Shaping an antibody Fv against an Rrf2 family regulator

A histidine on one helix of the target sits where the two chains of this antibody meet, touched by a heavy-chain leucine and hydrogen bonded by acidic light-chain residues. The target is an Rrf2 family transcriptional regulator from Alphaproteobacteria.

Target sequence: MQLTAFTDYSLRALIYLAVSDGRQVSSREIAESYGISVHHVAKVCKWLVNEGYATATRGKGGGLRLAIAPEKIKIGEVVRRAERGTGLVECMRGRDGSCAIESACGLIAVLNDAHRAFFETLDRYSLADATANKRGIAKLLRQPELES

Starting Fv: VH: DVQLQESGPSLVKPSQTLSLTCSVTGDSIAIGLWSWIRKFPGNRLEYMGFVFDAGDTFYNPSLKSRISITRDTSKNQYYLDLNSVTTEDTATYYCANLDSAYWGQGTLVTVSA VL: DIVLTQSPATLSVTPGNSVSLSCRASQSVDNELHWYQQKSHESPRLLIKYATERESGIPSRFSGSGSGTDFTLSINSVETEDFGMYFCQQDEDEPETFGGGTKLEIK

In silico complex, binder last:
């Protein structure tokens, strides 16, 4: 199972904001730090604001910061929201056996079980858990030195 | 629902500046990518540039010395200025937010003496 | 700039038949390839995002496939409202670019 690029960039942006420790950050800064296009990051950042994960300051000199404490941001929920509508299994089980194997209904059940286990695992972790090494992550992203 | 609407002159003389306004309702332009796109006669589309975040911009290099995109978040409007136009700039101009799949209706701007 | 080459330039089809439209990128755009429909006197309408993801409200007869440099938009059982221009667009790298379009017309 692979996450979409949108989900990957959403998680990366959240990590960047979490290790920025409340400092206001632009989409350009995030994009330059990860070496990805400003276009992709700006899309993701708008989504993060719309979903309530981040806040944006209006006008020149504005930026983004987390709206929710990292401890309260569950990785499974972020992934589930970002992957909305992309489901693991897209074929509808039909009586005509649209899959190559007539066990398609059994295979769908197995894949749904794996999908559920995947999200149950992610639901045990928060953004704070993923960024426990805040200083090490900030260094790899070449951020300004954190005050503490 | 989000709506984008272009406004401005339909006729501009060569060497002048083409200036357009995009009025946005139903969403804030303070965040996201707010773009200008044009369609030439013959159906060729060109992405001109966008404004985002705190007024940062990206411009298509083919236009960079002539293009300016600005915004006014208090009016929820963003603007296109294209300097030194020629007849080659005759096109239908769209404002758009491609992330949300919203486009304005488009406005035909003719550059003619 | 990443060049998107669409083929054919014009595709004539009898309603009820299926078609495939091609878009080829001059370099990899991973899955950052989107398909738009534009009918006469209308703004472009997003059909498929990220190469394969159908936009909300788009009929299931539209599907997208491909990754990297070769992409296909498929329309199963073309309907009369499907005639018009089809553009691919990439946003993997700036500047974003559009393909030259395929005109889908009644045979």
């Amino acid at each position: 199972m692979q996450l979409t690029a949108f989900t990957d960039y959403s998680l990366r942006a959240l990590i960047y904001l979490a290790v920025s420790d409340g400092r206001q950050v632009s989409s350009r800064e995030i994009a330059e730090s990860y070496g990805i296009s400003v276009h992709h990051v700006a899309k993701v950042c708008k989504w993060l604001v719309n979903e309530g994960y981040a806040t944006a300051t209006r006008g020149k000199g504005g930026g983004l910061r987390l709206a929710i404490a990292p401890e309260k941001i569950k990785i499974g929920e972020v992934v589930r929201r970002a992957e909305r509508g992309t489901g693991l299994v897209e074929c509808m089980r039909g009586r005509d056996g649209s899959c190559a194997i007539e066990s398609a209904c059994g295979l769908i059940a197995v894949l749904n079980d794996a999908h559920r286990a995947f999200f149950e695992t992610l639901d045990r972790y928060s953004l704070a858990d993923a960024t426990a090494n805040k200083r090490g992550i900030a260094k790899l992203l070449r951020q300004p030195e954190l005050e503490s | 629902d989000v709506q984008l609407q272009e406004s401005g002159p339909s006729l501009v003389k060569p060497s002048q500046t083409l200036s357009l306004t995009c009025s946005v309702t139903g969403d804030s332009i303070a965040i996201g990518l707010w773009s200008w796109i044009r369609k030439f006669p013959g159906n060729r589309l060109e992405y001109m540039g966008f404004v985002f975040d705190a007024g940062d911009t990206f411009y298509n290099p083919s236009l960079k010395s002539r293009i300016s995109i600005t915004r006014d978040t208090s009016k929820n409007q963003y603007y296109l200025d294209l300097n030194s136009v020629t007849t080659e700039d005759t096109a239908t101009y769209y404002c758009a937010n491609l992330d949300s799949a919203y486009w304005g209706q488009g406005t035909l701007v003719t550059v003619s003496a | 700039d990443i060049v998107l080459t669409q083929s054919p330039a014009t595709l004539s089809v009898t309603p009820g038949n299926s078609v495939s439209l091609s878009c080829r990128a001059s370099q990899s755009v991973d899955n950052e390839l989107h398909w738009y429909q534009q009918k006469s006197h209308e703004s472009p309408r997003l059909l498929i995002k990220y190469a394969t993801e159908r936009e909300s409200g788009i009929p299931s007869r539209f599907s997208g496939s491909g990754s990297g440099t070769d992409f296909t938009l498929s329309i199963n059982s073309v309907e009369t409202e499907d005639f018009g221009m089809y553009f691919c667009q990439q946003d993997e790298d700036e500047p974003e670019t559009f393909g030259g379009g395929t005109k889908l017309e009644i045979k």

Numbering runs sequentially along each chain and follows no antibody scheme. All structures and effects described here are predictions from a structural model, plausible but untested by experiment. Each mutant is made from and compared with the reference, the best design so far.

The first mutant combines heavy-chain I31V, G32S, L33K and T57N, and is predicted to impair binding severely. In the starting design, heavy-chain Ile31 rests against target Cys45, Lys46, Val49 and Leu64, while heavy-chain Leu33 lies against target Ala42 and the histidine, His39. The mutant cannot be placed reliably. Shrinking one nonpolar side chain and charging the other may be responsible, but the four mutations cannot be separated.

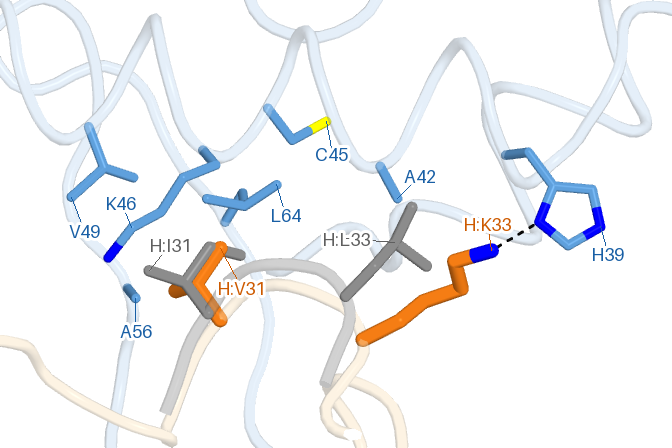
Heavy-chain I31V and L33K near target His39, Ala42, Cys45 and Val49, with old side chains gray, new ones orange and target residues blue. Here and below, any dashes link polar atoms that lie close in one sampled model; the text follows the consensus of the predictions, so the two can differ.

Heavy-chain A30I is expected to enhance affinity greatly. The alanine, in CDR-H1, has no stable partner, whereas isoleucine reaches target Ala56 and Arg58. The larger side chain probably buries surface that alanine leaves unused. This mutant becomes the reference.

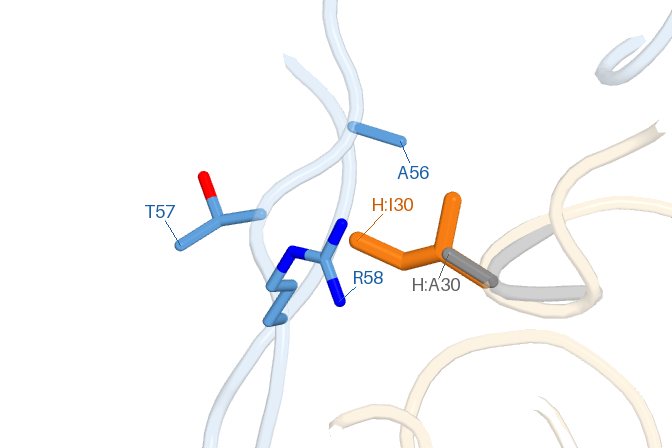
Heavy-chain A30I beside target Ala56, Thr57 and Arg58.

Heavy-chain G32D is predicted to be very harmful. The aspartate forms a salt bridge with target Lys46, which glycine only grazes, but heavy-chain Asp27 loses its own bridge to that lysine. Heavy-chain Ile30 and Ile31 also lose target Ala56 and Cys45, respectively. In this background the new ion pair seems to come at the expense of the loop's existing fit.

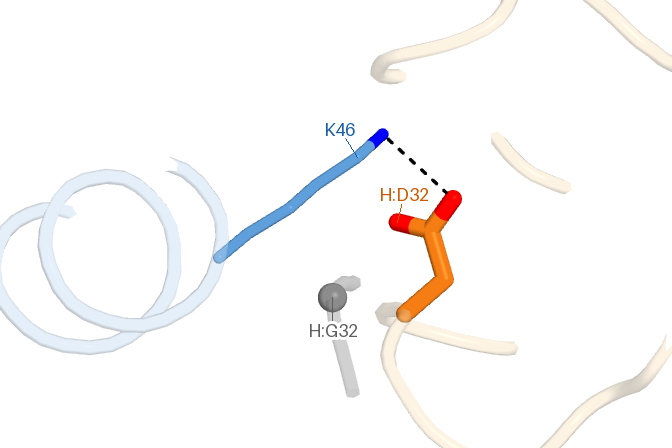
Heavy-chain G32D beside target Lys46.

Together, heavy-chain F50T and T57L are expected to hurt. In CDR-H2, the Phe50 ring covers target Val38 and His39, while threonine only brushes the histidine, and nearby heavy-chain Phe52 loses some packing too. Position 57 bonds to target Arg28 through its backbone, so leucine preserves that link. Lost packing is the likelier cause.

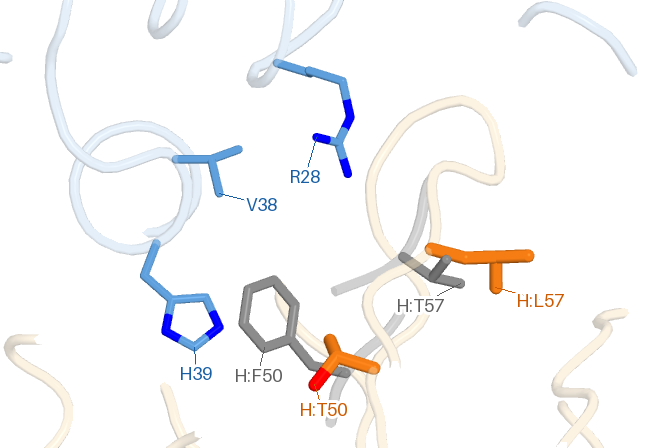
Heavy-chain F50T and T57L with target Arg28, Val38 and His39.

Light-chain Y50L is predicted to leave binding about the same. This CDR-L2 tyrosine only skims target Lys43, and leucine makes no lasting contact, so there is apparently little to lose. The reference keeps tyrosine.

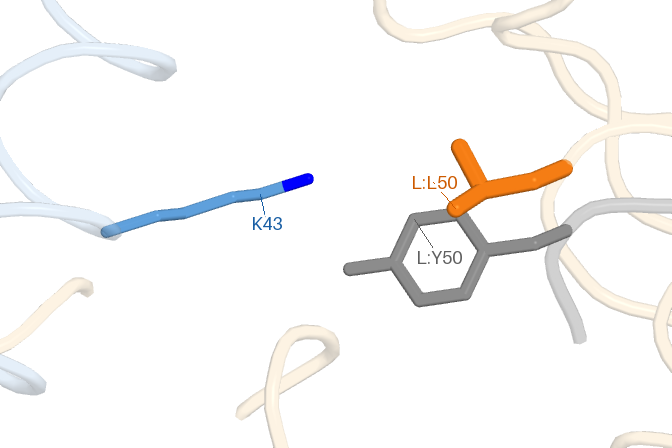
Light-chain Y50L near target Lys43.

Pairing heavy-chain F58T with light-chain E96F is predicted to improve binding. In CDR-L3, phenylalanine gives up the glutamate's hydrogen bond to target His39 but still lies against that residue. The new threonine comes just within reach of target Arg28 and Val38. An aromatic neighbor may suit the histidine ring, enough to offset the hydrogen bonds that light-chain Glu94 loses to the target backbone, though neither mutation is tested alone. Both enter the reference.

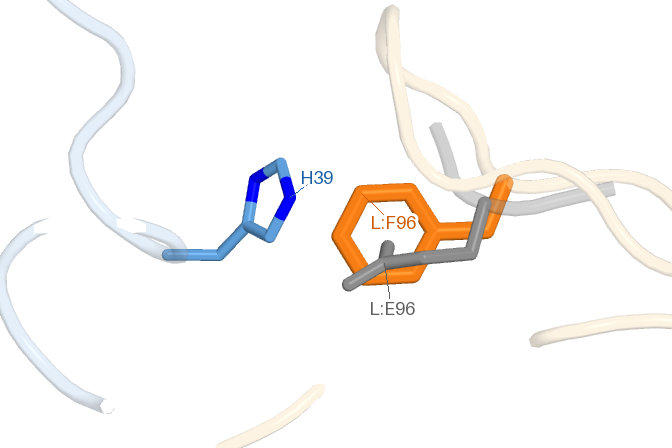
Light-chain E96F beside target His39.

The mutant with heavy-chain F52Y and D99N is expected to reduce affinity. Tyrosine keeps the contacts with target Val38 and Ala42, leaves Ser27 and hydrogen bonds to Arg28, which loses its bond to the backbone of heavy-chain Thr57. In CDR-H3, asparagine touches target Lys46 as well as Lys43, but removes a negative charge near both. Either the exchange of bonds or the lost charge could be the cost.

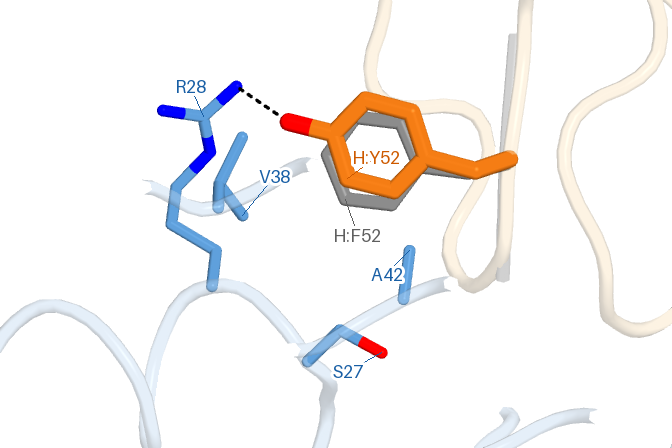
Heavy-chain F52Y with target Ser27, Arg28, Val38 and Ala42.

Combining heavy-chain G32D, F50T, F52Y and D99N is expected to help, although each has appeared in a poorer mutant. Heavy-chain Thr50 withdraws from target His39, and heavy-chain Tyr52 now meets that histidine along with Val38 and Ala42. Heavy-chain Asp32 and Asn99 lie against target Lys46 and Lys43, respectively. New hydrogen bonds join heavy-chain Thr58 to target Arg28, and the backbone of heavy-chain Asp53 to that of target Gly63.

Only G32D and F50T distinguish this mutant from the previous one. Perhaps the smaller residue at position 50 makes room for the tyrosine to settle, an example of how a mutation's value can depend on its neighbors. All four are carried into the reference.

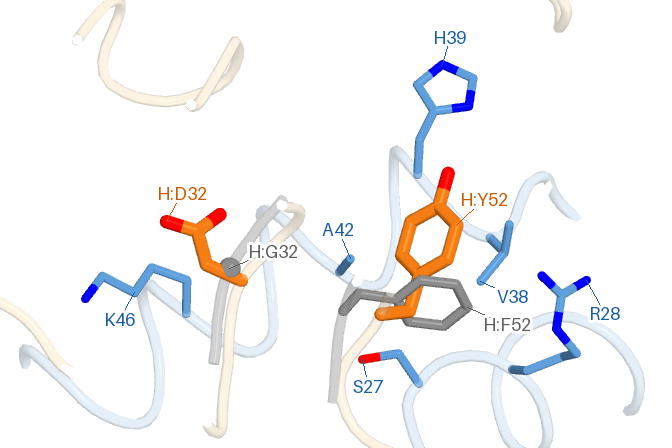
Heavy-chain F52Y and G32D with target Val38, His39, Ala42 and Lys46.

Heavy-chain I31H, L33D and D56R with light-chain Y50S are predicted to be very harmful. No dependable complex emerges, so only the old contacts offer clues. Histidine brings polarity to the patch around target Cys45 and Val49, and arginine replaces the salt-bridge partner of target Arg28 with a like charge. Both are plausible liabilities, though neither is isolated.

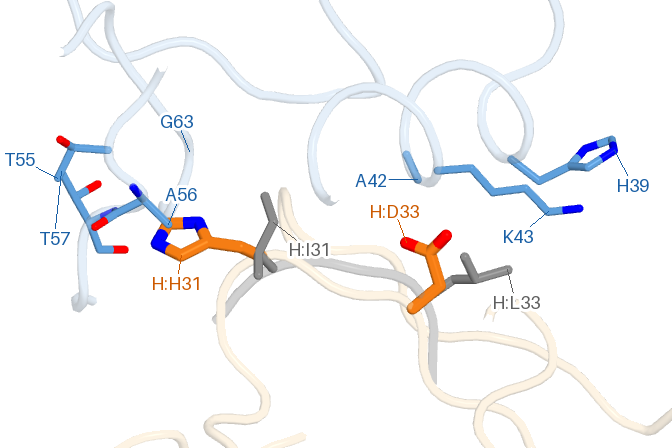
Heavy-chain I31H and L33D, overlaid on the reference pose, with target His39, Ala42, Lys43 and Ala56.

Heavy-chain I31L and D53F, joined by light-chain D91S and D93S, are expected to reduce affinity sharply. Leucine retains only target Val49 from the isoleucine's patch. Phenylalanine finds target Cys45 and Leu64 but forfeits the aspartate's hydrogen bonds to Ser27 and Gly63. Light-chain Ser91 loses the salt bridge to target Lys43 and the hold on His39, while position 93 has no steady partner before or after. The damage may be spread over several sites.

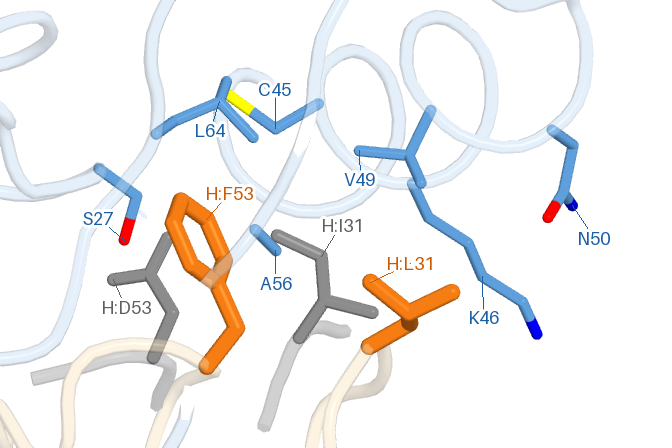
Heavy-chain D53F and I31L with target Ser27, Cys45, Val49 and Leu64.

Heavy-chain D27E is predicted to be harmless, with no clear gain. Glutamate preserves the salt bridge to target Lys46, suggesting that the flexible lysine accommodates an acid of either length. Aspartate stays.

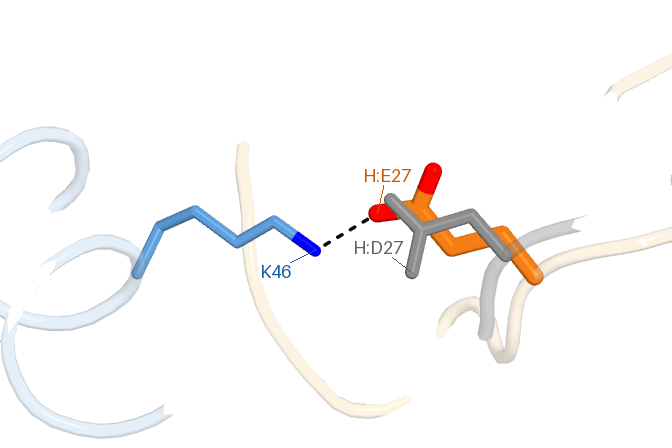
Heavy-chain D27E beside target Lys46.

With heavy-chain Y52F and light-chain E32M, affinity is expected to change little. Phenylalanine covers target Val38, His39 and Ala42 as tyrosine does, and methionine takes the glutamate's place against target His40. Packing seems to matter more here than the hydroxyl or the charge. Neither mutation is kept.

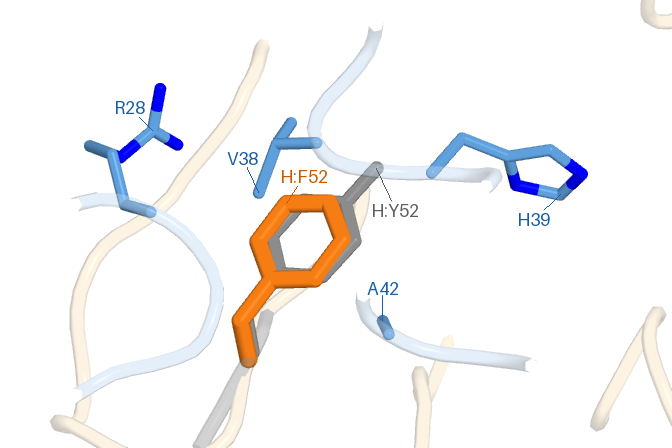
Heavy-chain Y52F with target Arg28, Val38, His39 and Ala42.

Heavy-chain D53Y is predicted to impair binding greatly. Aspartate hydrogen bonds to both the side chain and backbone of target Ser27, and its own backbone pairs with that of target Gly63. Tyrosine touches target Ser26, Gly63 and Leu64 but makes none of those bonds. As a single mutation, it gives good reason to infer that bulk cannot replace this compact polar fit.

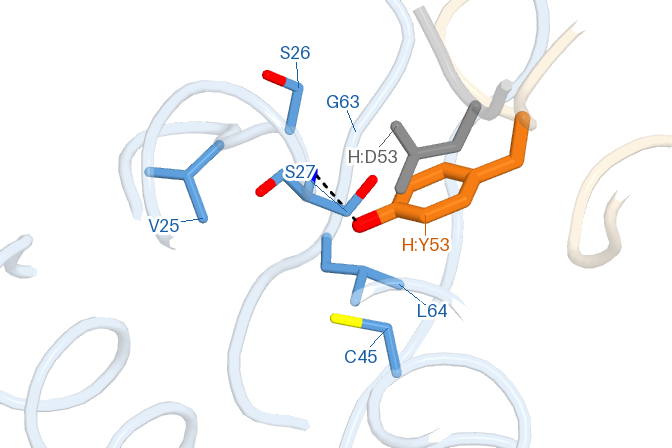
Heavy-chain D53Y with target Ser26, Ser27, Gly63 and Leu64.

A mutant carrying heavy-chain D32R, A54G and N99S and light-chain Y50N is expected to hurt badly. Its position on the target is too uncertain to assign contacts. In the reference, heavy-chain Asp32 adjoins target Lys46, while heavy-chain Asn99 and light-chain Tyr50 meet target Lys43. An arginine near these lysines could be repelled, although the other mutations may contribute.

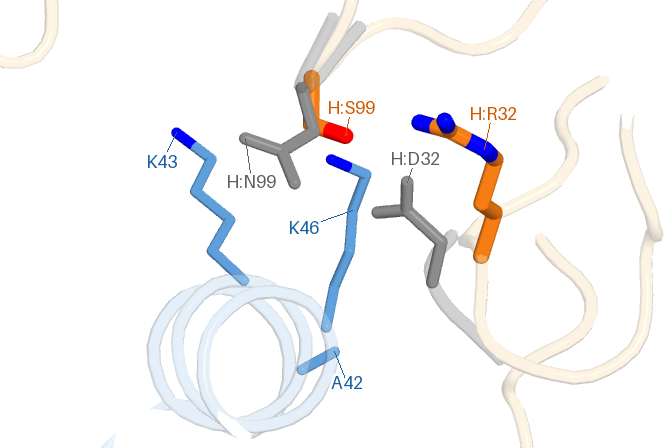
Heavy-chain D32R and N99S with target Ala42, Lys43 and Lys46.

On its own, light-chain Y50N is predicted to be harmless. The tyrosine hydrogen bonds to target Lys43 in the current reference, and the shorter asparagine has no stable contact. That bond appears dispensable, which points to the heavy-chain mutations as the trouble in the preceding mutant. The reference is unchanged.

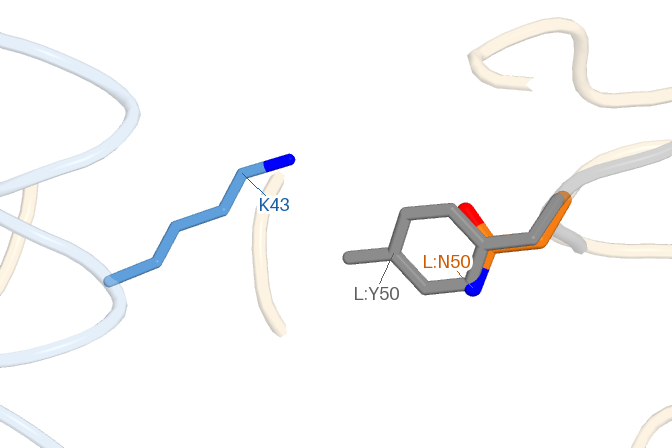
Light-chain Y50N near target Lys43.

Heavy-chain D53E with light-chain D91Y is expected to reduce affinity. Glutamate keeps the hydrogen bonds to target Ser27 but loses the backbone pairing with Gly63. Tyrosine keeps the contacts with target His39 but cannot form a salt bridge to Lys43. Either loss could account for the result.

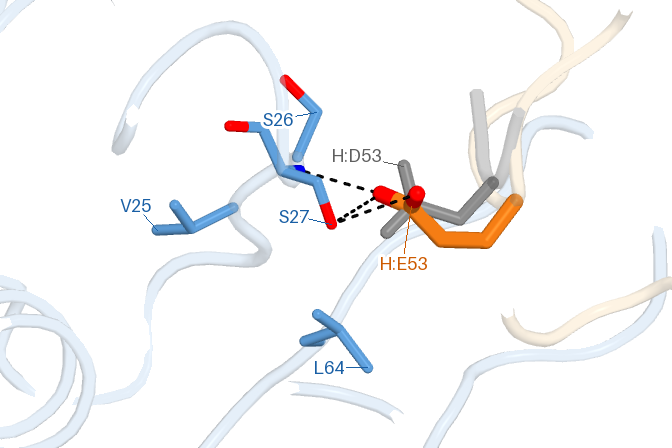
Heavy-chain D53E with target Val25, Ser26, Ser27 and Leu64.

Heavy-chain A54P and T58K are predicted neither to improve nor to impair binding. Proline settles against target Ser26, which alanine only grazes, and lysine exchanges the threonine's bond to target Arg28 for contact with Val38. Heavy-chain Asp53 loses its bond to the side chain of target Ser27 but gains a backbone bond to Arg28. Gains and losses seem to cancel, and the pair is not adopted.

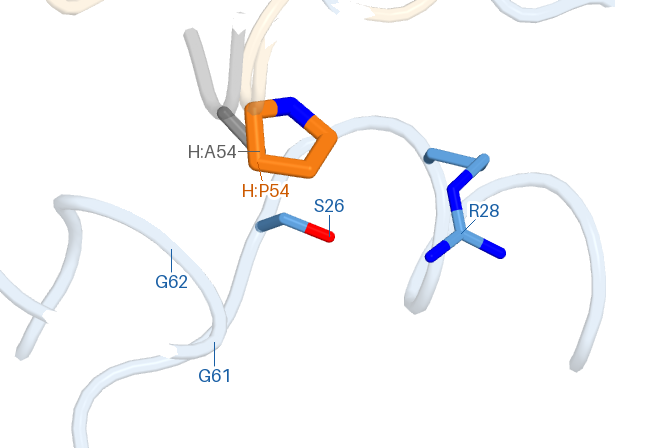
Heavy-chain A54P with target Ser26, Arg28, Gly61 and Gly62.

The best design overall carries heavy-chain A30I, G32D, F50T, F52Y, F58T and D99N with light-chain E96F. Its interface is modelled with confidence, and it is predicted to bind far better than the starting Fv.

Final Fv: VH: DVQLQESGPSLVKPSQTLSLTCSVTGDSIIIDLWSWIRKFPGNRLEYMGTVYDAGDTTYNPSLKSRISITRDTSKNQYYLDLNSVTTEDTATYYCANLNSAYWGQGTLVTVSA VL: DIVLTQSPATLSVTPGNSVSLSCRASQSVDNELHWYQQKSHESPRLLIKYATERESGIPSRFSGSGSGTDFTLSINSVETEDFGMYFCQQDEDEPFTFGGGTKLEIK

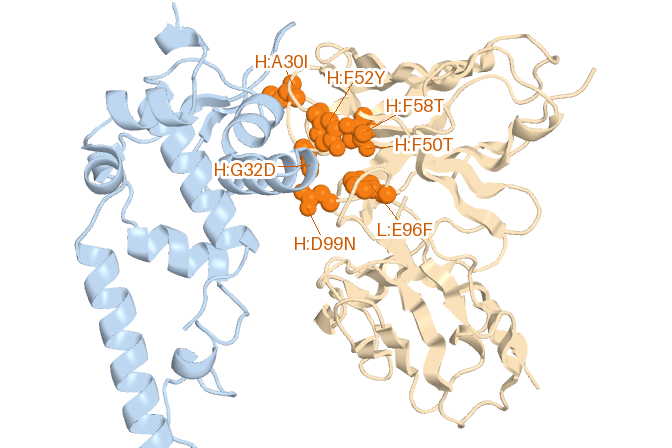
The final complex, with the target pale blue, the binder pale orange and side chains that differ from the start as orange spheres.

Against this target, the predictions favor nonpolar bulk in CDR-H1: heavy-chain Ile30 against target Ala56 and Arg58, the one gain traced to a single mutation, and heavy-chain Ile31 against target Cys45 and Val49. Around target His39 they favor aromatic rings, with tyrosine or phenylalanine at heavy-chain 52 and phenylalanine at light-chain 96. The latter is supported only alongside heavy-chain Thr58, and heavy-chain Asp32, Thr50, Tyr52 and Asn99 show a benefit only as a set.

The favored polar contacts are a small aspartate at heavy-chain 53 for target Ser27 and Gly63, and acids facing the target's basic residues: heavy-chain 27 for Lys46, heavy-chain 56 for Arg28 and light-chain 91 for Lys43. Light-chain 50 and probably 32 allow more freedom. The predictions argue most directly against an aromatic ring at heavy-chain 53 and against introducing heavy-chain Asp32 alone. From combined mutations, and so less certainly, they also discourage replacing heavy-chain Ile31 or placing positive charge at heavy-chain 32, 33 or 56, opposite an already basic surface.